# Side-chain swaps in an antibody Fv against a Serratia toxin

The target was a toxin from Serratia: MKQTEMPAFRLTPQAQQDLLAIRHFTIEHWGQAQSRRYLEQLREVMQHLADMPEAGKAHFHDLGEEIRSFPYASHRIYYRSRPAGITVLAILHQAMVPHRHLEQQL

The starting Fv, with each chain numbered sequentially: VH: QVQLVQSGAEVKKPGSSVKVSCKASGYTSDIGISHWVRQAPGQGLEWMGIIITVLDLTYYNQRFKGRVTITADESTSTAYMELSSLRSEDTAVYYCARKDDNIIVIAYWGQGTLVTVSS VL: DIVMTQTPLSLSVTPGQPASISCRSSQSLLDSNGNTWLHWYLQKPGQSPQLLIYKVSNRASGVPDRFSGSGSGTDFTLKISRVEAEDVGVYYCMQNLDTPLTFGQGTKLEIK

Predicted complex (target, then binder):
Amino acid sequence: MKQTEMPAFRLTPQAQQDLLAIRHFTIEHWGQAQSRRYLEQLREVMQHLADMPEAGKAHFHDLGEEIRSFPYASHRIYYRSRPAGITVLAILHQAMVPHRHLEQQL
Amino acid sequence: QVQLVQSGAEVKKPGSSVKVSCKASGYTSDIGISHWVRQAPGQGLEWMGIIITVLDLTYYNQRFKGRVTITADESTSTAYMELSSLRSEDTAVYYCARKDDNIIVIAYWGQGTLVTVSS
Amino acid sequence: DIVMTQTPLSLSVTPGQPASISCRSSQSLLDSNGNTWLHWYLQKPGQSPQLLIYKVSNRASGVPDRFSGSGSGTDFTLKISRVEAEDVGVYYCMQNLDTPLTFGQGTKLEIK
Repeated sequence: MKQTEMPAFRLTPQAQQDLLAIRHFTIEHWGQAQSRRYLEQLREVMQHLADMPEAGKAHFHDLGEEIRSFPYASHRIYYRSRPAGITVLAILHQAMVPHRHLEQQL
Repeated sequence: QVQLVQSGAEVKKPGSSVKVSCKASGYTSDIGISHWVRQAPGQGLEWMGIIITVLDLTYYNQRFKGRVTITADESTSTAYMELSSLRSEDTAVYYCARKDDNIIVIAYWGQGTLVTVSS
Repeated sequence: DIVMTQTPLSLSVTPGQPASISCRSSQSLLDSNGNTWLHWYLQKPGQSPQLLIYKVSNRASGVPDRFSGSGSGTDFTLKISRVEAEDVGVYYCMQNLDTPLTFGQGTKLEIK
């Protein structure tokens, strides 16, 4: 169904920057081929979440909209639903200090 | 320190296509995230789209609905914007733009490429 | 689409006097992380746009301290404490919270 339209997931400025950091790190430590494969897998996971937004763990909060997270390998994808997909808010390494703002809104 | 150099001005007929290039320097790791913005004569700025090369993803302004294609060639550090089915309303200066990775905001702009569409 | 509305659209200022430009967004520009994605650009005559202020109030590198930004939610202001001849051009607010990225209509600043 999708071929001529924009992808069903959107990336915030922070999520875009997180992907650049992941690329730099993975090239440096794993090399270009492994980095490319990992990023392709991340893209596939984000597309799956866009198709099935309920797949991730929900974080309910009285003050804000529902935020969900989904683990993939060494990272956790933070997103919220949209009428036609998702918005990816951040992609954090699981060993990093949690992103306080995302967690605090829960 | 980052420089974006665009291809030269073009004169096109209605119904044709134009492809503008934008070569980046000052980055060792290449083209990451590139934006395209246009400005009709005497008018404001209009965002056209973005390419996120690490995921081979593009997002376009729906105003152009299928007429714009943004691509990149990492081997030459060059981004491209192609606009098809040109109309007189497409006469504009076309800019490429890049974000500064530290502040995560568009901070670097090419010199602009004038595209004139006339019969 | 997030609509960005600037006022005034034109401003004529005596050198040394202050100037103030307003920008209003059709929805809040605050994200879930506490960042507000509102920025200001200056396009001097015959030049490409240049970043002045990012995320409401942060001056870009090399921007004089007579430029300041403020606001929250949907209402934002750019101020120039003392306008100088080099400040002539068109000022744009812009949001990058969501696609499409959108600009205000621009405010042309001229010296009187």

Every structure and effect described here was computed by a predictive model rather than measured.

## 1. VH V54F

VH V54, in CDR-H2, rested against toxin L20 and R23. With phenylalanine in its place, the toxin was predicted to be engaged far better than by the starting Fv.

The ring kept those contacts and reached toxin L19 and L39. The pose shifted, and VH I52, Y59 and E74 lost contacts with toxin Q16, R10 and R23, respectively. Fuller coverage of a largely hydrophobic helical patch probably outweighed these losses. This candidate became the parent sequence.

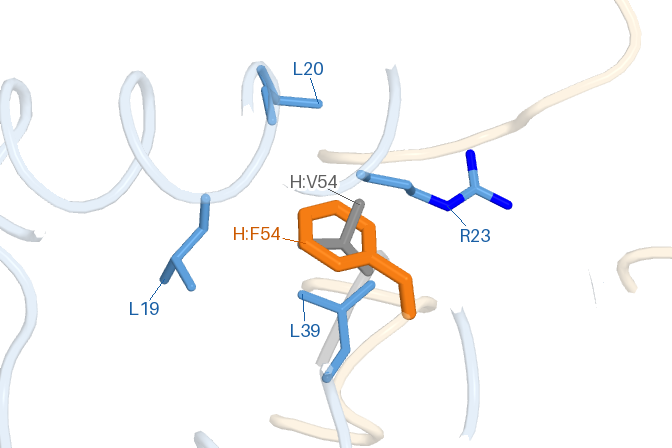
VH V54F is shown with the old side chain gray, the new one orange, and toxin L19, L20, R23 and L39 blue. The close-ups each come from a single predicted structure, whose polar contacts are dashed; the text goes by what most predictions agree on, which may be fewer bonds.

## 2. VH Y59F

VH Y59, also in CDR-H2, hydrogen-bonded to the backbone of toxin F9. With Y59F, the modelled Fv gripped the toxin less well.

Phenylalanine lay against toxin P7 and L11 but lacked the hydroxyl needed for the bond, which likely explained the decline. Tyrosine stayed.

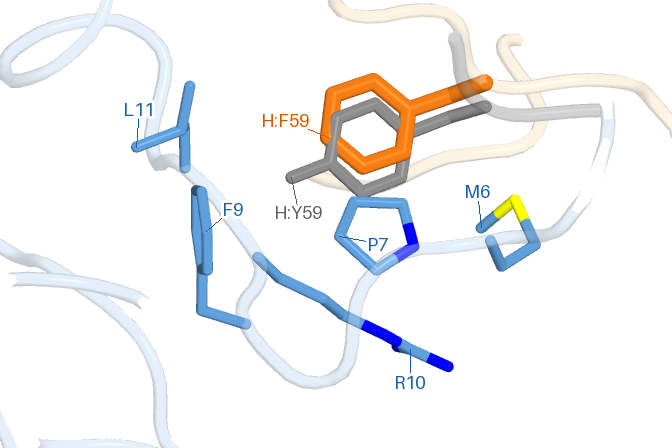
VH Y59F appears beside toxin M6, P7, F9, R10 and L11.

## 3. VL L97I

VL L97, in CDR-L3, only grazed toxin P13. Per the model, isoleucine probably did not alter affinity.

It remained just as peripheral, although VH L57 gained contact with toxin P7. The swap was not kept.

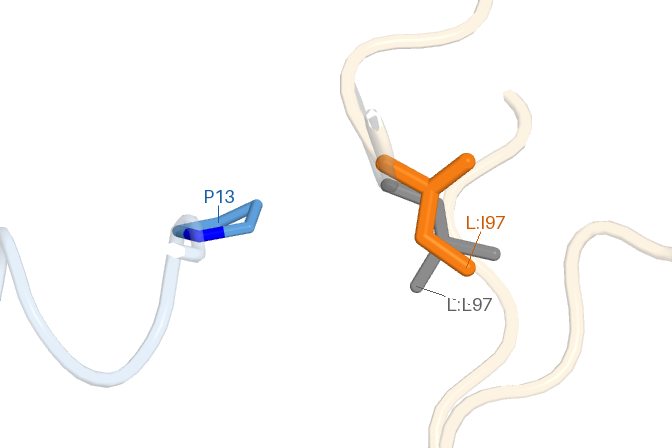
VL L97I is drawn with toxin P13.

## 4. VH L55I

VH L55, in CDR-H2, touched toxin L19 and L39 and made a backbone hydrogen bond to R43. With isoleucine in place, predicted engagement matched that of the parent sequence.

Isoleucine kept the bond and the toxin L39 contact, trading L19 for R43, which VH L57 no longer touched. Either aliphatic shape seemed acceptable, and leucine remained.

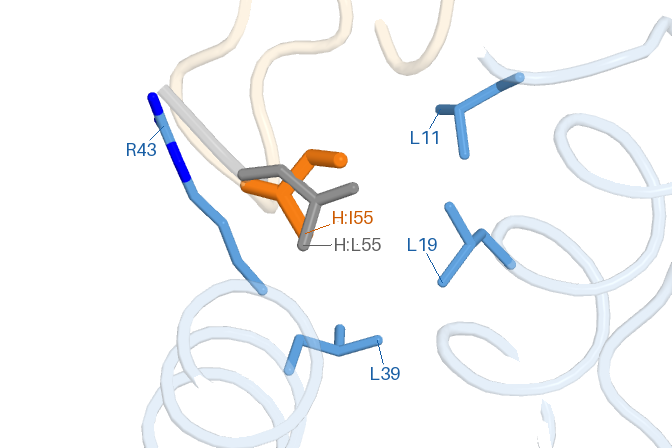
VH L55I is shown among toxin L11, L19, L39 and R43.

## 5. VH L57Y

VH L57, in CDR-H2, lay against toxin F9 and R43. With L57Y, the Fv was predicted to grip the toxin far better.

Tyrosine contacted toxin P7, F9 and L11 and hydrogen-bonded to the F9 backbone, a bond that VH Y59 lost. Meanwhile, VH L55 gained packing against toxin R43 and M46, and VH Y59 against toxin M6. A ring tipped with a hydroxyl probably suited this strand, which offered both nonpolar side chains and accessible backbone. The swap joined V54F in the parent sequence.

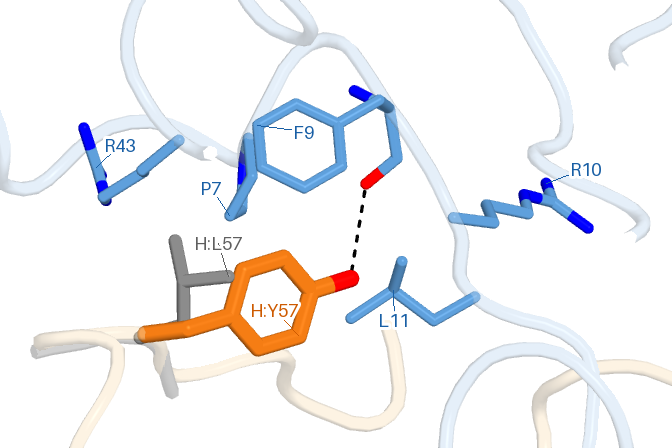
VH L57Y appears with toxin P7, F9, R10, L11 and R43.

## 6. VH S34L

VH S34, in CDR-H1, had no lasting contact with the toxin. According to the model, leucine probably left affinity unchanged.

It found no partner either. VH D101 gained contact with toxin L20, while VH Y57 and Y59 lost toxin P7 and M6, respectively, perhaps an even trade. Serine was retained.

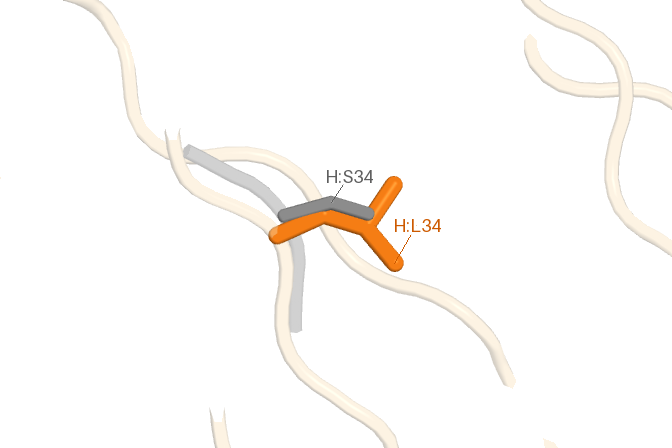
VH S34L is shown with no toxin residue close enough to draw.

## 7. VH D100N

VH D100, in CDR-H3, also lacked a consistent toxin partner. With asparagine in place, the toxin was expected to be engaged about as well as by the parent sequence.

The neutral amide gained no contact, suggesting that this charge mattered little. The swap was set aside.

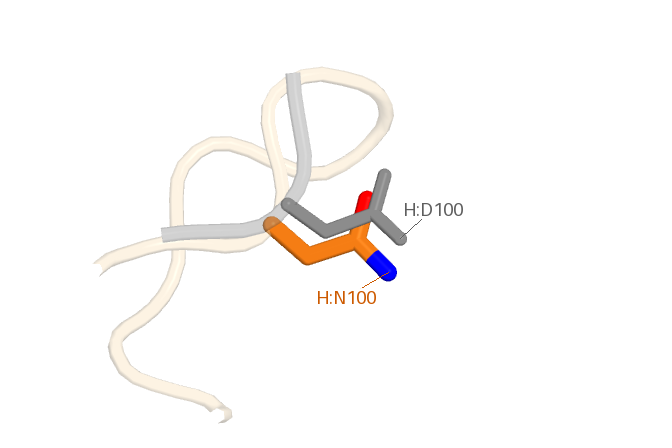
VH D100N appears with no toxin residue near enough to include.

## 8. VH D56N

VH D56, in CDR-H2, brushed toxin R43 in this comparison. With D56N, the computed grip was about the same.

Asparagine made a backbone hydrogen bond to toxin R43. Such a bond needs no side-chain charge, which may explain the tolerance. Aspartate stayed.

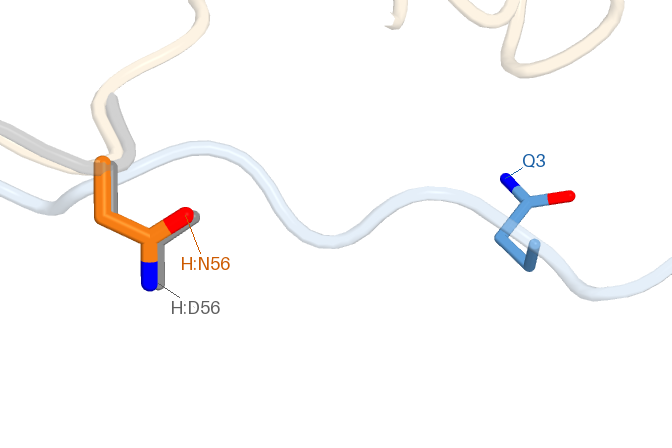
VH D56N is drawn with toxin Q3.

## 9. VH F54D

VH F54 covered toxin L19, L20, R23 and L39. Per the model, aspartate probably lowered affinity sharply.

It touched toxin R23 and formed a salt bridge with it, and VH D30 also settled against that arginine, but the leucine contacts vanished. The ranking of phenylalanine above both valine and aspartate suggested that hydrophobic coverage mattered more here than charge pairing. Phenylalanine was kept.

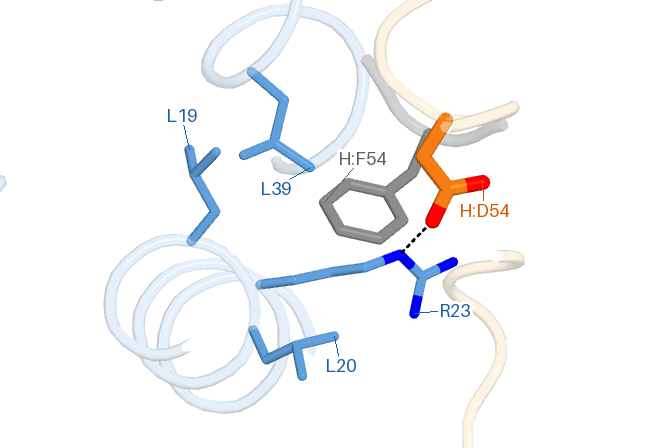
VH F54D is shown with toxin L19, L20, R23 and L39.

## 10. VH I50N

VH I50, in CDR-H2, made only glancing contact with toxin Q16. With asparagine in place, predicted engagement was far worse than for the parent sequence.

Asparagine had no stable toxin contact, but so small a change did not explain the drop. Isoleucine, which was retained, may have supported the binding loop from within the Fv.

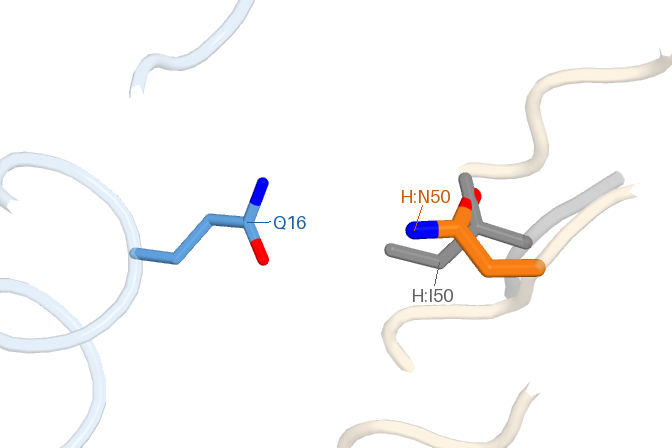
VH I50N appears beside toxin Q16.

## 11. VH I104Q

VH I104, in CDR-H3, leaned on toxin P13 and Q17. With I104Q, the modelled Fv held the toxin about equally well.

Glutamine kept only toxin Q17, while hydrogen bonds appeared from VH K99 to toxin Q16 and from VL N33 to toxin Q14. These possibly offset the lost packing. The parent sequence stood.

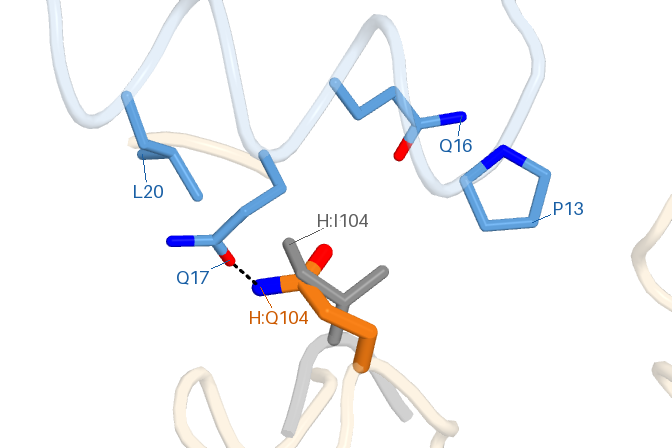
VH I104Q is drawn among toxin P13, Q16, Q17 and L20.

## 12. VH K99T

VH K99, in CDR-H3, scarcely reached toxin L20. The model indicated that threonine probably boosted affinity.

Threonine itself made no persistent contact, but VH D101 now met toxin L20, and VL N33 hydrogen-bonded to toxin Q14. The benefit was presumably indirect: removing a long, charged side chain may have let neighboring residues settle. This candidate became the parent sequence.

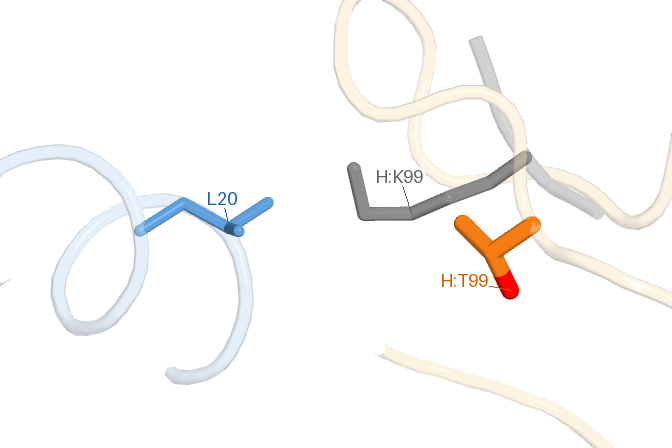
VH K99T is shown with toxin L20.

## 13. VH D30G

VH D30, in CDR-H1, lightly touched toxin R23. With glycine in place, the toxin was predicted to be engaged as well as before.

Glycine made no regular contact, so the aspartate apparently contributed little in this pose. The swap was not carried forward.

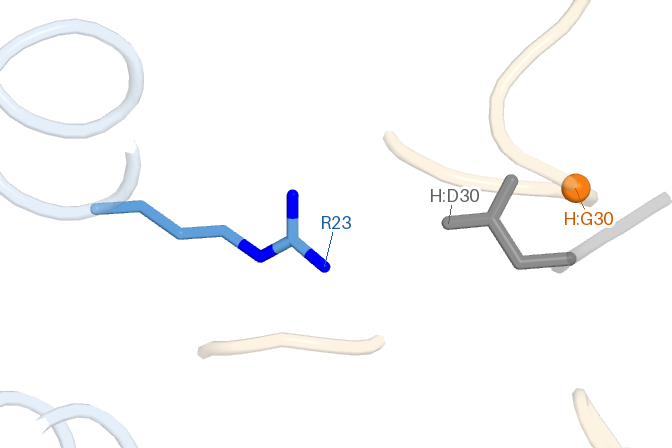
VH D30G appears with toxin R23.

## 14. VL N33Y

VL N33, in CDR-L1, hydrogen-bonded to toxin Q14. With N33Y, the Fv's expected grip was essentially unchanged.

Tyrosine rested against the same glutamine, perhaps exchanging the bond for packing of similar value. Asparagine remained.

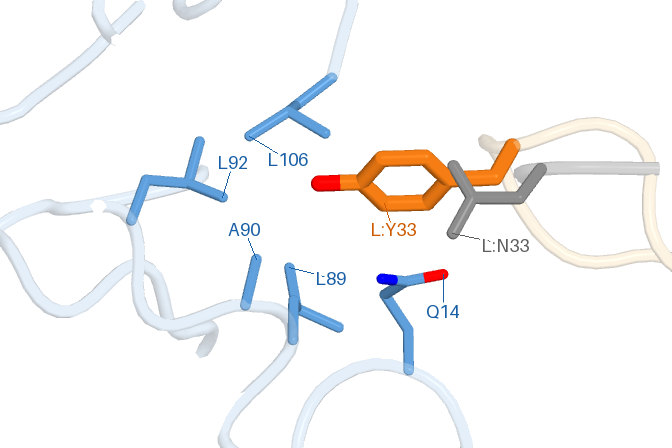
VL N33Y is drawn with toxin Q14, L89, A90, L92 and L106.

## 15. VH I33E

VH I33, in CDR-H1, sat against toxin L20. Per the model, glutamate probably lowered affinity.

It lost that contact and merely skimmed toxin Q16. The pose shifted, bringing VH Q62 against toxin E5 and VH E74 into a salt bridge with toxin R36. These gains apparently could not repay replacing a hydrophobic contact with a charge. Isoleucine stayed.

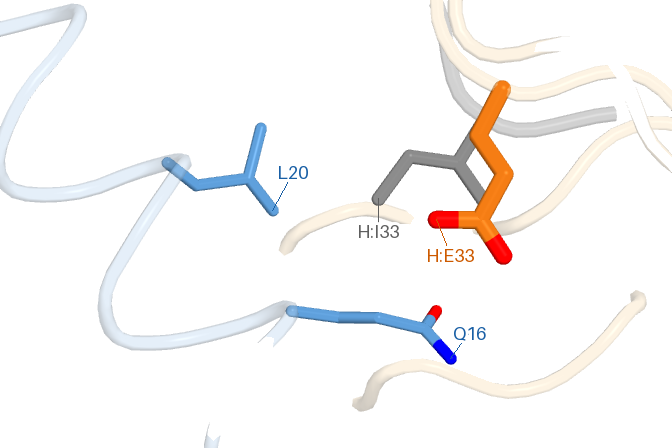
VH I33E is shown beside toxin Q16 and L20.

## 16. VL W37I

VL W37, a framework residue, pressed against toxin P13. With isoleucine in place, computed engagement was comparable to that of the parent sequence.

The smaller side chain hardly reached the proline, while VH I33 gained contact with toxin Q16, possibly compensating. The swap was not adopted.

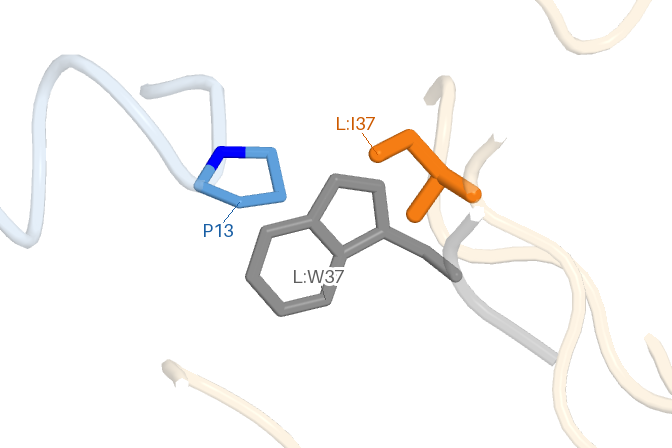
VL W37I appears with toxin P13.

## The final sequence and its interface

The best candidate combined VH V54F, L57Y and K99T and was predicted to bind far better than the starting Fv, with a confidently modelled interface.

Its sequence was: VH: QVQLVQSGAEVKKPGSSVKVSCKASGYTSDIGISHWVRQAPGQGLEWMGIIITFLDYTYYNQRFKGRVTITADESTSTAYMELSSLRSEDTAVYYCARTDDNIIVIAYWGQGTLVTVSS VL: DIVMTQTPLSLSVTPGQPASISCRSSQSLLDSNGNTWLHWYLQKPGQSPQLLIYKVSNRASGVPDRFSGSGSGTDFTLKISRVEAEDVGVYYCMQNLDTPLTFGQGTKLEIK

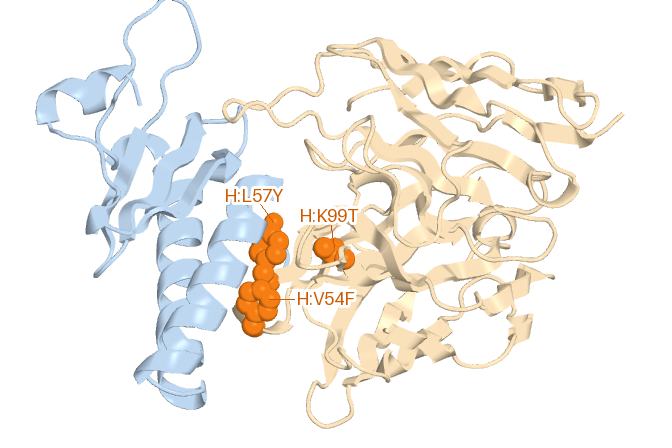
The whole final complex shows the toxin in pale blue, the Fv in pale orange, and the side chains changed from the start as orange spheres.

The predictions favored an interface carried mainly by CDR-H2. On the toxin's helices, they preferred a large hydrophobic ring at VH 54 against L19, L20 and R23, and accepted either leucine or isoleucine at VH 55 beside toxin L39 and R43. Along the toxin strand from F9 to L11, they preferred tyrosines at VH 57 and 59, which combined packing with hydrogen bonding.

Around this core, they favored hydrophobic isoleucine at VH 33 and 50, and threonine over lysine at VH 99. The tested VL positions and VH 30, 34, 56, 100 and 104 tolerated their swaps without predicted gain. The changes to avoid were an acidic residue at VH 33 or 54 beside the toxin's leucines, even where a salt bridge could form, removal of the VH Y59 hydroxyl, and a polar replacement for VH I50, however slight its direct contact.